# Side-chain changes in an antibody Fv against a Methanosarcinales protein

The target is a polymerase nucleotidyl transferase domain-containing protein from Methanosarcinales.

Target sequence: MDKEEIIKIIRDEVSKEFGAERIKDVEYFGPCEGDDLDVIVYVEGINERNNDTMGVRMRLFDMFLEMDIDVLLRIARAKDDMCKEVVA

Starting Fv, with each chain numbered sequentially: VH: EVQLVQSGAEVKKPGASVKVSCKASGYTSDDEAIHWVRQAPGQGLEWIGGIPTKYDSIKYRQKFQGRVTMTADTSTSTVYMELSSLRSEDTAVYYCARRKRYYGSSDYESGLDVWGQGTLVTVSS VL: DVQVTQSPSSLSASVGDRVTITCRSSQSLLVFDGINMLSWYLHKPGKAPQLLIYEASKRASGVPDRFSGSGSGTDFTLTISSLQPEDFATYYCMQLYRLPLTFGQGTKVEIK

This is the structural model for those sequences.
Amino acid sequence: MDKEEIIKIIRDEVSKEFGAERIKDVEYFGPCEGDDLDVIVYVEGINERNNDTMGVRMRLFDMFLEMDIDVLLRIARAKDDMCKEVVA
Amino acid sequence: EVQLVQSGAEVKKPGASVKVSCKASGYTSDDEAIHWVRQAPGQGLEWIGGIPTKYDSIKYRQKFQGRVTMTADTSTSTVYMELSSLRSEDTAVYYCARRKRYYGSSDYESGLDVWGQGTLVTVSS
Amino acid sequence: DVQVTQSPSSLSASVGDRVTITCRSSQSLLVFDGINMLSWYLHKPGKAPQLLIYEASKRASGVPDRFSGSGSGTDFTLTISSLQPEDFATYYCMQLYRLPLTFGQGTKVEIK
Repeated sequence: MDKEEIIKIIRDEVSKEFGAERIKDVEYFGPCEGDDLDVIVYVEGINERNNDTMGVRMRLFDMFLEMDIDVLLRIARAKDDMCKEVVA
Repeated sequence: EVQLVQSGAEVKKPGASVKVSCKASGYTSDDEAIHWVRQAPGQGLEWIGGIPTKYDSIKYRQKFQGRVTMTADTSTSTVYMELSSLRSEDTAVYYCARRKRYYGSSDYESGLDVWGQGTLVTVSS
Repeated sequence: DVQVTQSPSSLSASVGDRVTITCRSSQSLLVFDGINMLSWYLHKPGKAPQLLIYEASKRASGVPDRFSGSGSGTDFTLTISSLQPEDFATYYCMQLYRLPLTFGQGTKVEIK
């Protein structure tokens, strides 16, 4: 499974929980340190450690486990307006 | 209530193949995986492989690679495990088991939570 | 492969006894803060295995509260606080951190 397919799966599952409009950026790296891919999804207005965020991370962990793909996923809080960062 | 119902016991000769079925009944989620586990007489539990019902990502334990094939028929909610080139060491009870993936953001339960009743496969000369 | 090893292999106990079974993993099973990918199963001859504990410490639906799990990283414990007649069985831990999924060797709990 290539990187684009992995990212699509992650976007789809995060969108189901938070809505696609709240996803502000996706960064990915790797492979590194025994992971096939490291991914950070930036979502507007979330708390990284609340049950909803951890639930999505666990669901994706389980999905990738069954595909035998080692993905390190973080879901991080994004600013409400990412466009302001670009102008600065 | 989800149940997994397996096909009946089989007696086979060495070198033959066996195909065991596992049918889901009752309410099921669309994002589940079926795993196969066996127990030979006097031995512990051994994972054989798993088939996600939603993805084409079938994985087998290495020792079974080349002898095991897992397939799914989504129209009948049935998965199959076929083990070929049978040996006496393959005598075991074969179980299918479900891995529930997601209830919602707060109701997550991992592990093999629903098991079939088991299928005894006896390989004797 | 991730290996898990149980101790003891067998034990004899009486109804009402407190029973403790340990499981040790060859590598950490910790995925996120506080989440360990280890489960515990009960298995009786002629019956399907039954999920007891998932994520090291969470009881599965319908499992009596006398069953509890603890531990983190590589060392895990299943405790039965007051053994009942239906608890004489073989117990297995299983890791869900990496494929292949692997079981411990089992712990047989027998009536004394």

All structures and outcomes below are computed predictions, plausible but unchecked by measurement.

## 1. Heavy-chain R101I

Heavy-chain R101, in CDR-H3, lies against target R59 and M63 and forms a salt bridge with target E66. With isoleucine here, the variant ranks far worse than the start. No reliable complex emerges, possibly because this design depends on the charge pair.

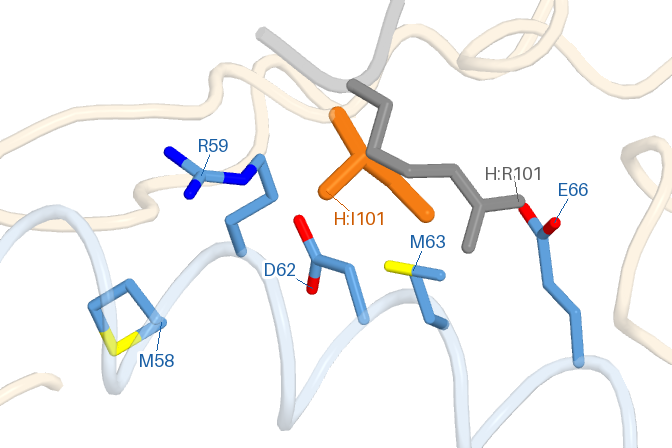
Heavy-chain R101I overlaid on the earlier pose, with the old side chain gray, the new one orange, and target M58, R59, D62, M63 and E66 blue. In every panel, a dashed line is a polar contact in that particular model; the description keeps to bonds found in a majority of the models.

## 2. Light-chain D33R

Light-chain D33, in CDR-L1, makes a salt bridge with target R49. Reversing its charge is predicted to be very damaging, and the antibody's placement becomes uncertain. Repulsion between arginines probably replaces the attraction.

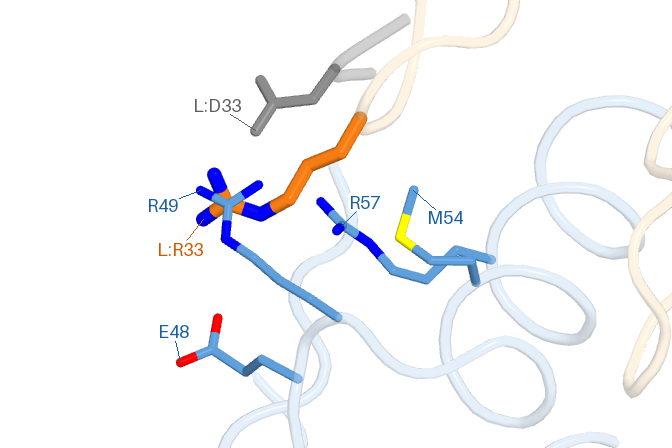
Light-chain D33R overlaid on the earlier pose, with target E48, R49, M54 and R57.

## 3. Heavy-chain R101Y

Tyrosine now replaces the heavy-chain arginine that pairs with target E66. Computed binding goes down sharply, leaving no trustworthy contacts to inspect. An aromatic ring offers packing surface, but that apparently cannot stand in for the charge in this setting.

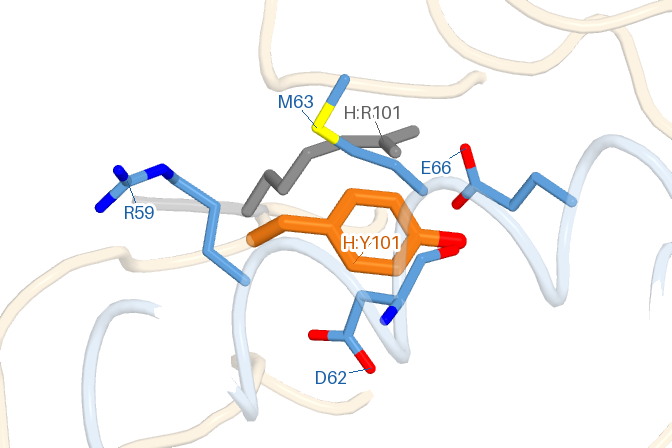
Heavy-chain R101Y overlaid on the earlier pose, with target R59, D62, M63 and E66.

## 4. Heavy-chain Y102M

Heavy-chain Y102, in CDR-H3, only grazes target R59. Methionine is predicted to be tolerated but brings no gain, so the start remains the best design so far.

The methionine rests against target R59, heavy-chain Y103 reaches target G55 and M58, and heavy-chain H35 hydrogen-bonds to target E66. Meanwhile, heavy-chain R101 loses its packing with target R59 and M63, so gains and losses may cancel.

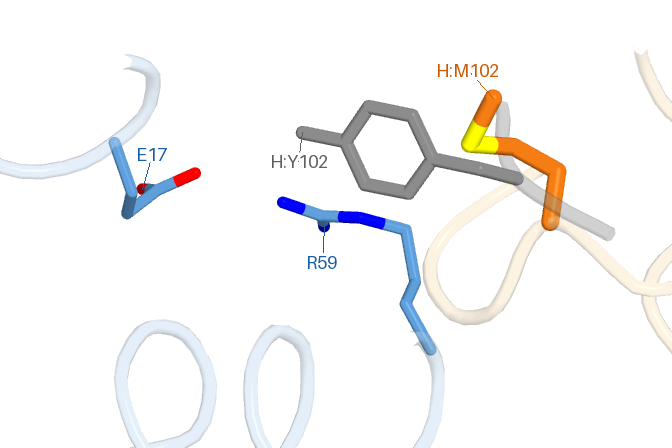
Heavy-chain Y102M with target E17 and R59.

## 5. Heavy-chain R101D

This change turns heavy-chain R101, the positive partner of target E66, into a short, negative residue. The variant is predicted to bind far more weakly and has no dependable docked structure. Aspartate cannot keep the salt bridge and may also repel target D62 and E66.

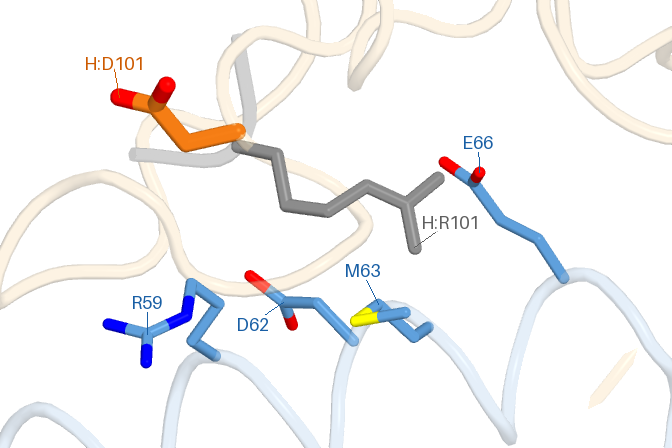
Heavy-chain R101D overlaid on the earlier pose, with target R59, D62, M63 and E66.

## 6. Light-chain I35F

Light-chain I35, in CDR-L1, touches target M58. Phenylalanine is predicted to be advantageous, and this variant becomes the best design so far.

The ring spans target M54 and M58, whose flexible, sulfur-containing side chains suit aromatic partners. Light-chain F32 trades target M54 for F61. Heavy-chain A33 and H35 gain packing and a hydrogen bond, respectively, with target E66, while heavy-chain R101 loses its packing with target R59. The benefit may come from this wider adjustment as well as from the ring.

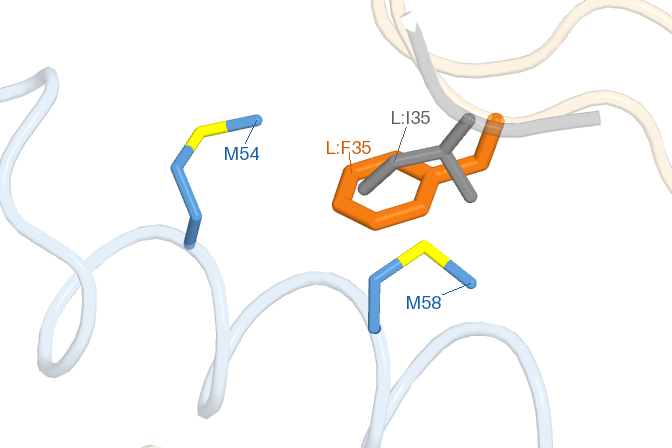
Light-chain I35F with target M54 and M58.

## 7. Light-chain L99D

Light-chain L99, in CDR-L3, sits against target L65 and D68. With aspartate, the variant ranks far worse than the best design so far. Its binding geometry is unresolved, but it likely loses nonpolar packing and puts a negative charge beside target D68.

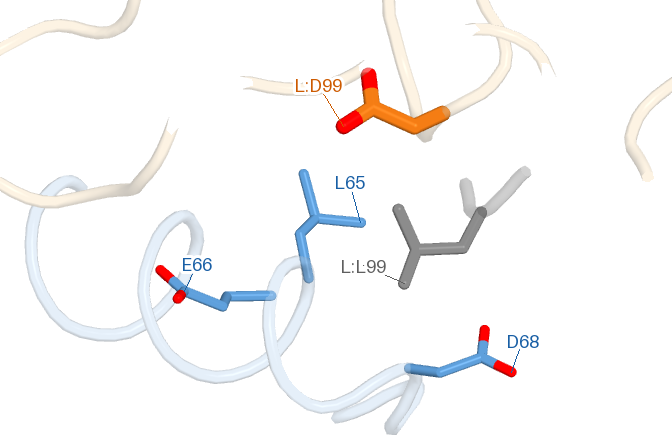
Light-chain L99D with target L65, E66 and D68.

## 8. Heavy-chain K59N

Heavy-chain K59, in CDR-H2, lies along target M67 and D68. Asparagine is predicted to be very harmful, and no convincing complex results. The shorter, neutral side chain probably lacks both the reach for this packing and the charge to complement target D68.

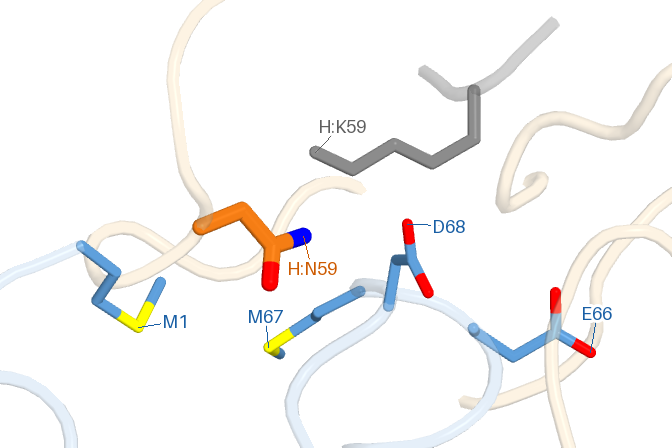
Heavy-chain K59N overlaid on the earlier pose, with target M1, E66, M67 and D68.

## 9. Heavy-chain G104A

Heavy-chain G104, in CDR-H3, makes only glancing contact with target N51 and G55. Alanine is predicted to be harmless but no better, and is not kept. It settles against target G55, a gain perhaps offset by lost packing between heavy-chain A33 and target E66, and between heavy-chain R99 and target D62.

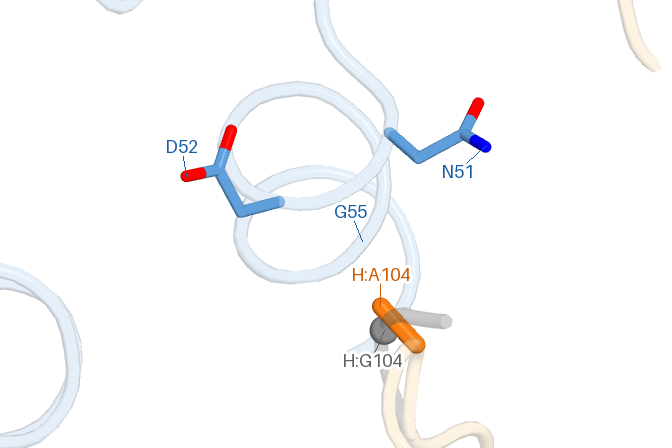
Heavy-chain G104A with target N51, D52 and G55.

## 10. Light-chain R98Q

Light-chain R98, in CDR-L3, lies against target D70 in a salt bridge and hydrogen-bonds to the backbone of target G34. With glutamine, computed binding goes down steeply and the docking is uncertain. Glutamine can still donate hydrogen bonds, which suggests that charge and length matter here.

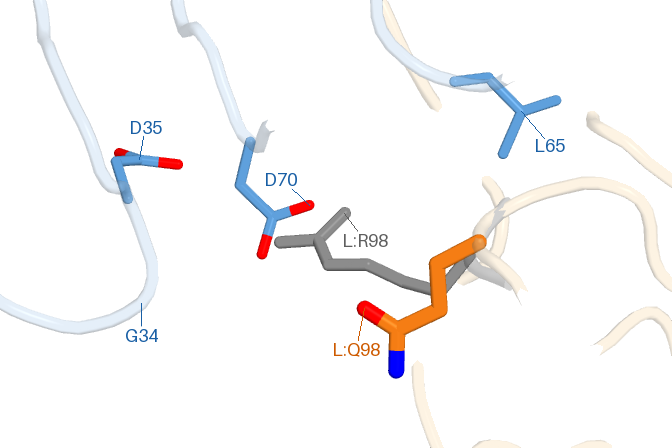
Light-chain R98Q overlaid on the earlier pose, with target G34, D35, L65 and D70.

## 11. Heavy-chain R101I

This change returns, now alongside light-chain F35. Here heavy-chain R101 touches target D62 and M63 and has no salt bridge with target E66. The variant is predicted to bind more tightly and becomes the best design so far.

Isoleucine rests against target D62. Heavy-chain Y102 gains packing with target R59 and hydrogen-bonds to it through its own backbone, and heavy-chain S57 hydrogen-bonds to the backbone of target E66. Light-chain M37 loses contact with target M58.

Why the contrast with variant 1? The earlier replacements all removed a salt bridge. With that pairing already absent, arginine may be dispensable, and a compact neutral residue may let the loop settle near target R59.

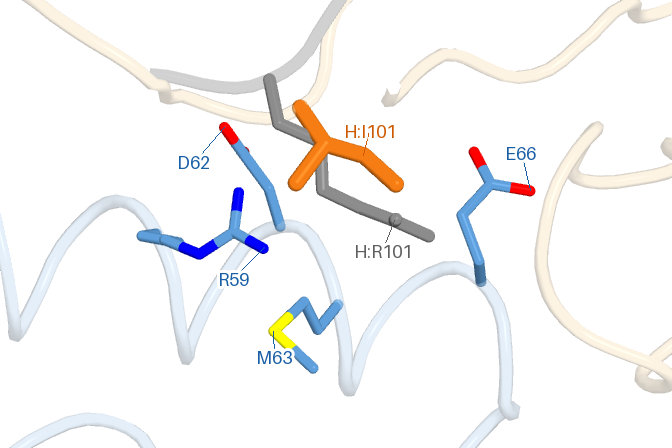
Heavy-chain R101I with target R59, D62, M63 and E66.

## 12. Heavy-chain Y102N

Heavy-chain Y102 now covers target G55, M58 and R59, and its backbone hydrogen-bonds to target R59 and D62. Asparagine ranks about the same, so tyrosine stays. The new residue hydrogen-bonds to target R59, and heavy-chain I101 reaches target E66. As in variant 4, heavy-chain Y103 picks up target G55 and M58, probably compensating for the missing ring.

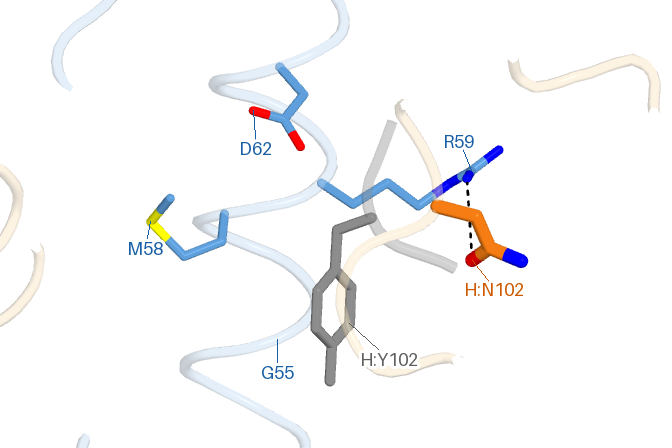
Heavy-chain Y102N with target G55, M58, R59 and D62.

## 13. Heavy-chain A33R

Heavy-chain A33, in CDR-H1, touches target E66. Placing arginine beside this acid is predicted to be damaging. It contacts target E66 without forming a salt bridge, while heavy-chain P52 and R99 lose their packing there and heavy-chain S57 loses its hydrogen bond. Crowding seems to outweigh the new contacts of heavy-chain I101 with target R59 and light-chain M37 with target M58.

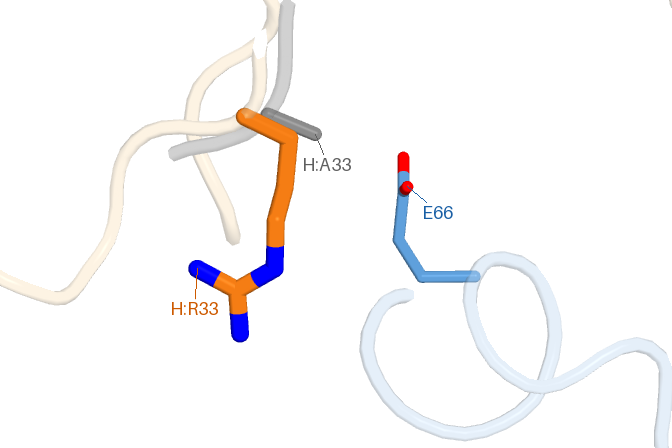
Heavy-chain A33R with target E66.

## 14. Heavy-chain R99N

Heavy-chain R99, in CDR-H3, lies against target D62 and E66, forms salt bridges with both, and hydrogen-bonds to the backbone of the former. The asparagine variant ranks far worse and cannot be placed reliably on the target. A short, neutral amide presumably cannot span these acids or balance their charge.

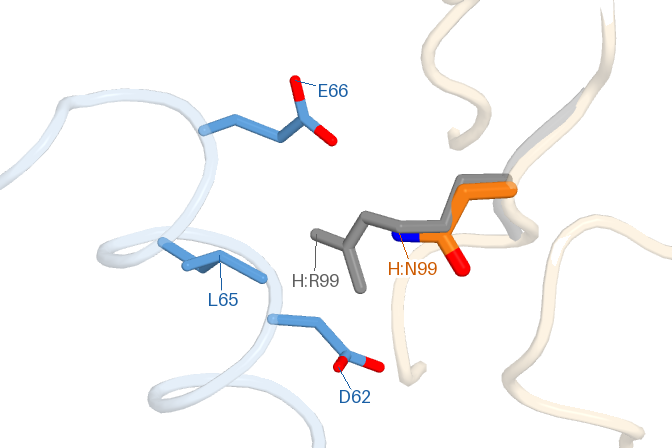
Heavy-chain R99N overlaid on the earlier pose, with target D62, L65 and E66.

## 15. Heavy-chain Y103D

Heavy-chain Y103, in CDR-H3, just brushes target R59. Aspartate is predicted to be helpful and is carried forward. It makes equally little contact, so the contacts do not explain the gain, though longer-range attraction to target R59 is possible.

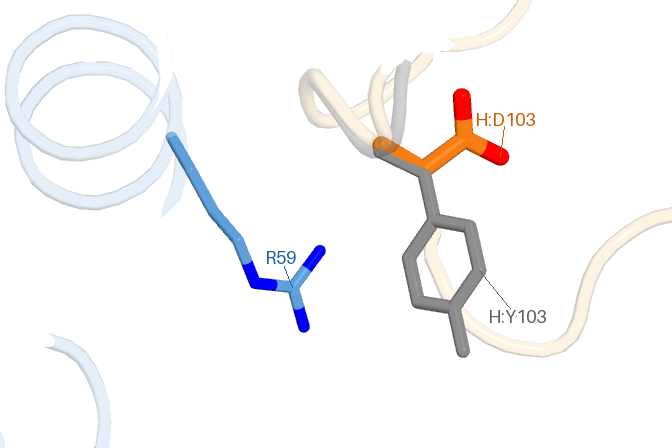
Heavy-chain Y103D with target R59.

## 16. Light-chain F35I

Light-chain F35, which touches target M54 and M58, reverts to isoleucine. Computed binding is essentially unchanged, and phenylalanine stays. Isoleucine keeps only target M58, and light-chain F32 loses target F61. The ring's earlier advantage seems to matter less once the CDR-H3 changes are present.

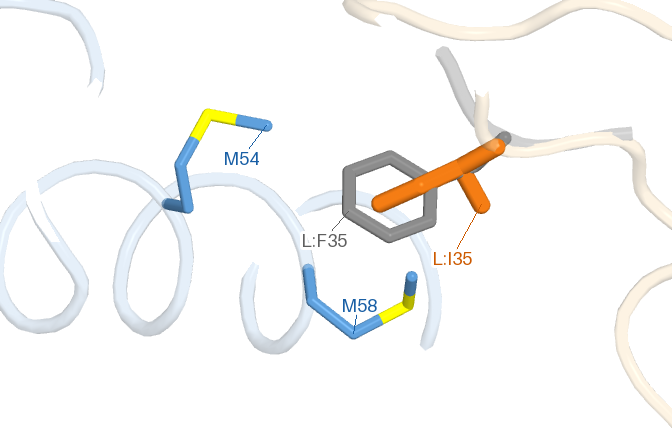
Light-chain F35I with target M54 and M58.

## The resulting design and what the target wants

The best design overall carries light-chain I35F with heavy-chain R101I and Y103D. It ranks far better than the start, and its interface is predicted with confidence.

Final Fv: VH: EVQLVQSGAEVKKPGASVKVSCKASGYTSDDEAIHWVRQAPGQGLEWIGGIPTKYDSIKYRQKFQGRVTMTADTSTSTVYMELSSLRSEDTAVYYCARRKIYDGSSDYESGLDVWGQGTLVTVSS VL: DVQVTQSPSSLSASVGDRVTITCRSSQSLLVFDGFNMLSWYLHKPGKAPQLLIYEASKRASGVPDRFSGSGSGTDFTLTISSLQPEDFATYYCMQLYRLPLTFGQGTKVEIK

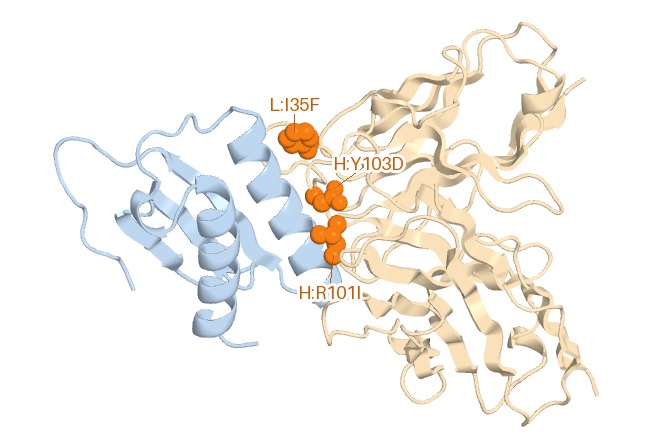
The whole final complex, with the target pale blue, the antibody pale orange and side chains that differ from the start as orange spheres.

The predictions favor long, positive side chains facing the target's acids: heavy-chain R99 at target D62 and E66, light-chain R98 at target D35 and D70, and heavy-chain K59 along target M67 and D68. They also favor nonpolar cover for the helical surface. Light-chain L99 meets target L65, and light-chain F35 meets target M54 and M58, although isoleucine there does about as well in the final setting. Light-chain V31, F32 and M37 around target F61, and heavy-chain Y55 on target M63 and M67, extend this cover but are never varied.

Near target R59, the predictions favor aspartate at heavy-chain 103 and isoleucine at heavy-chain 101, the latter only in the design where arginine no longer pairs with target E66. Heavy-chain 102 and 104 tolerate the changes tried.

They disfavor bulky arginine in place of heavy-chain A33, an acid at light-chain 99, and neutral amides in place of heavy-chain K59, heavy-chain R99 or light-chain R98. Arginine at light-chain 33 is also disfavored in the starting design, though the salt bridge it removes is absent from the final interface. A change's predicted value depends on the design that receives it.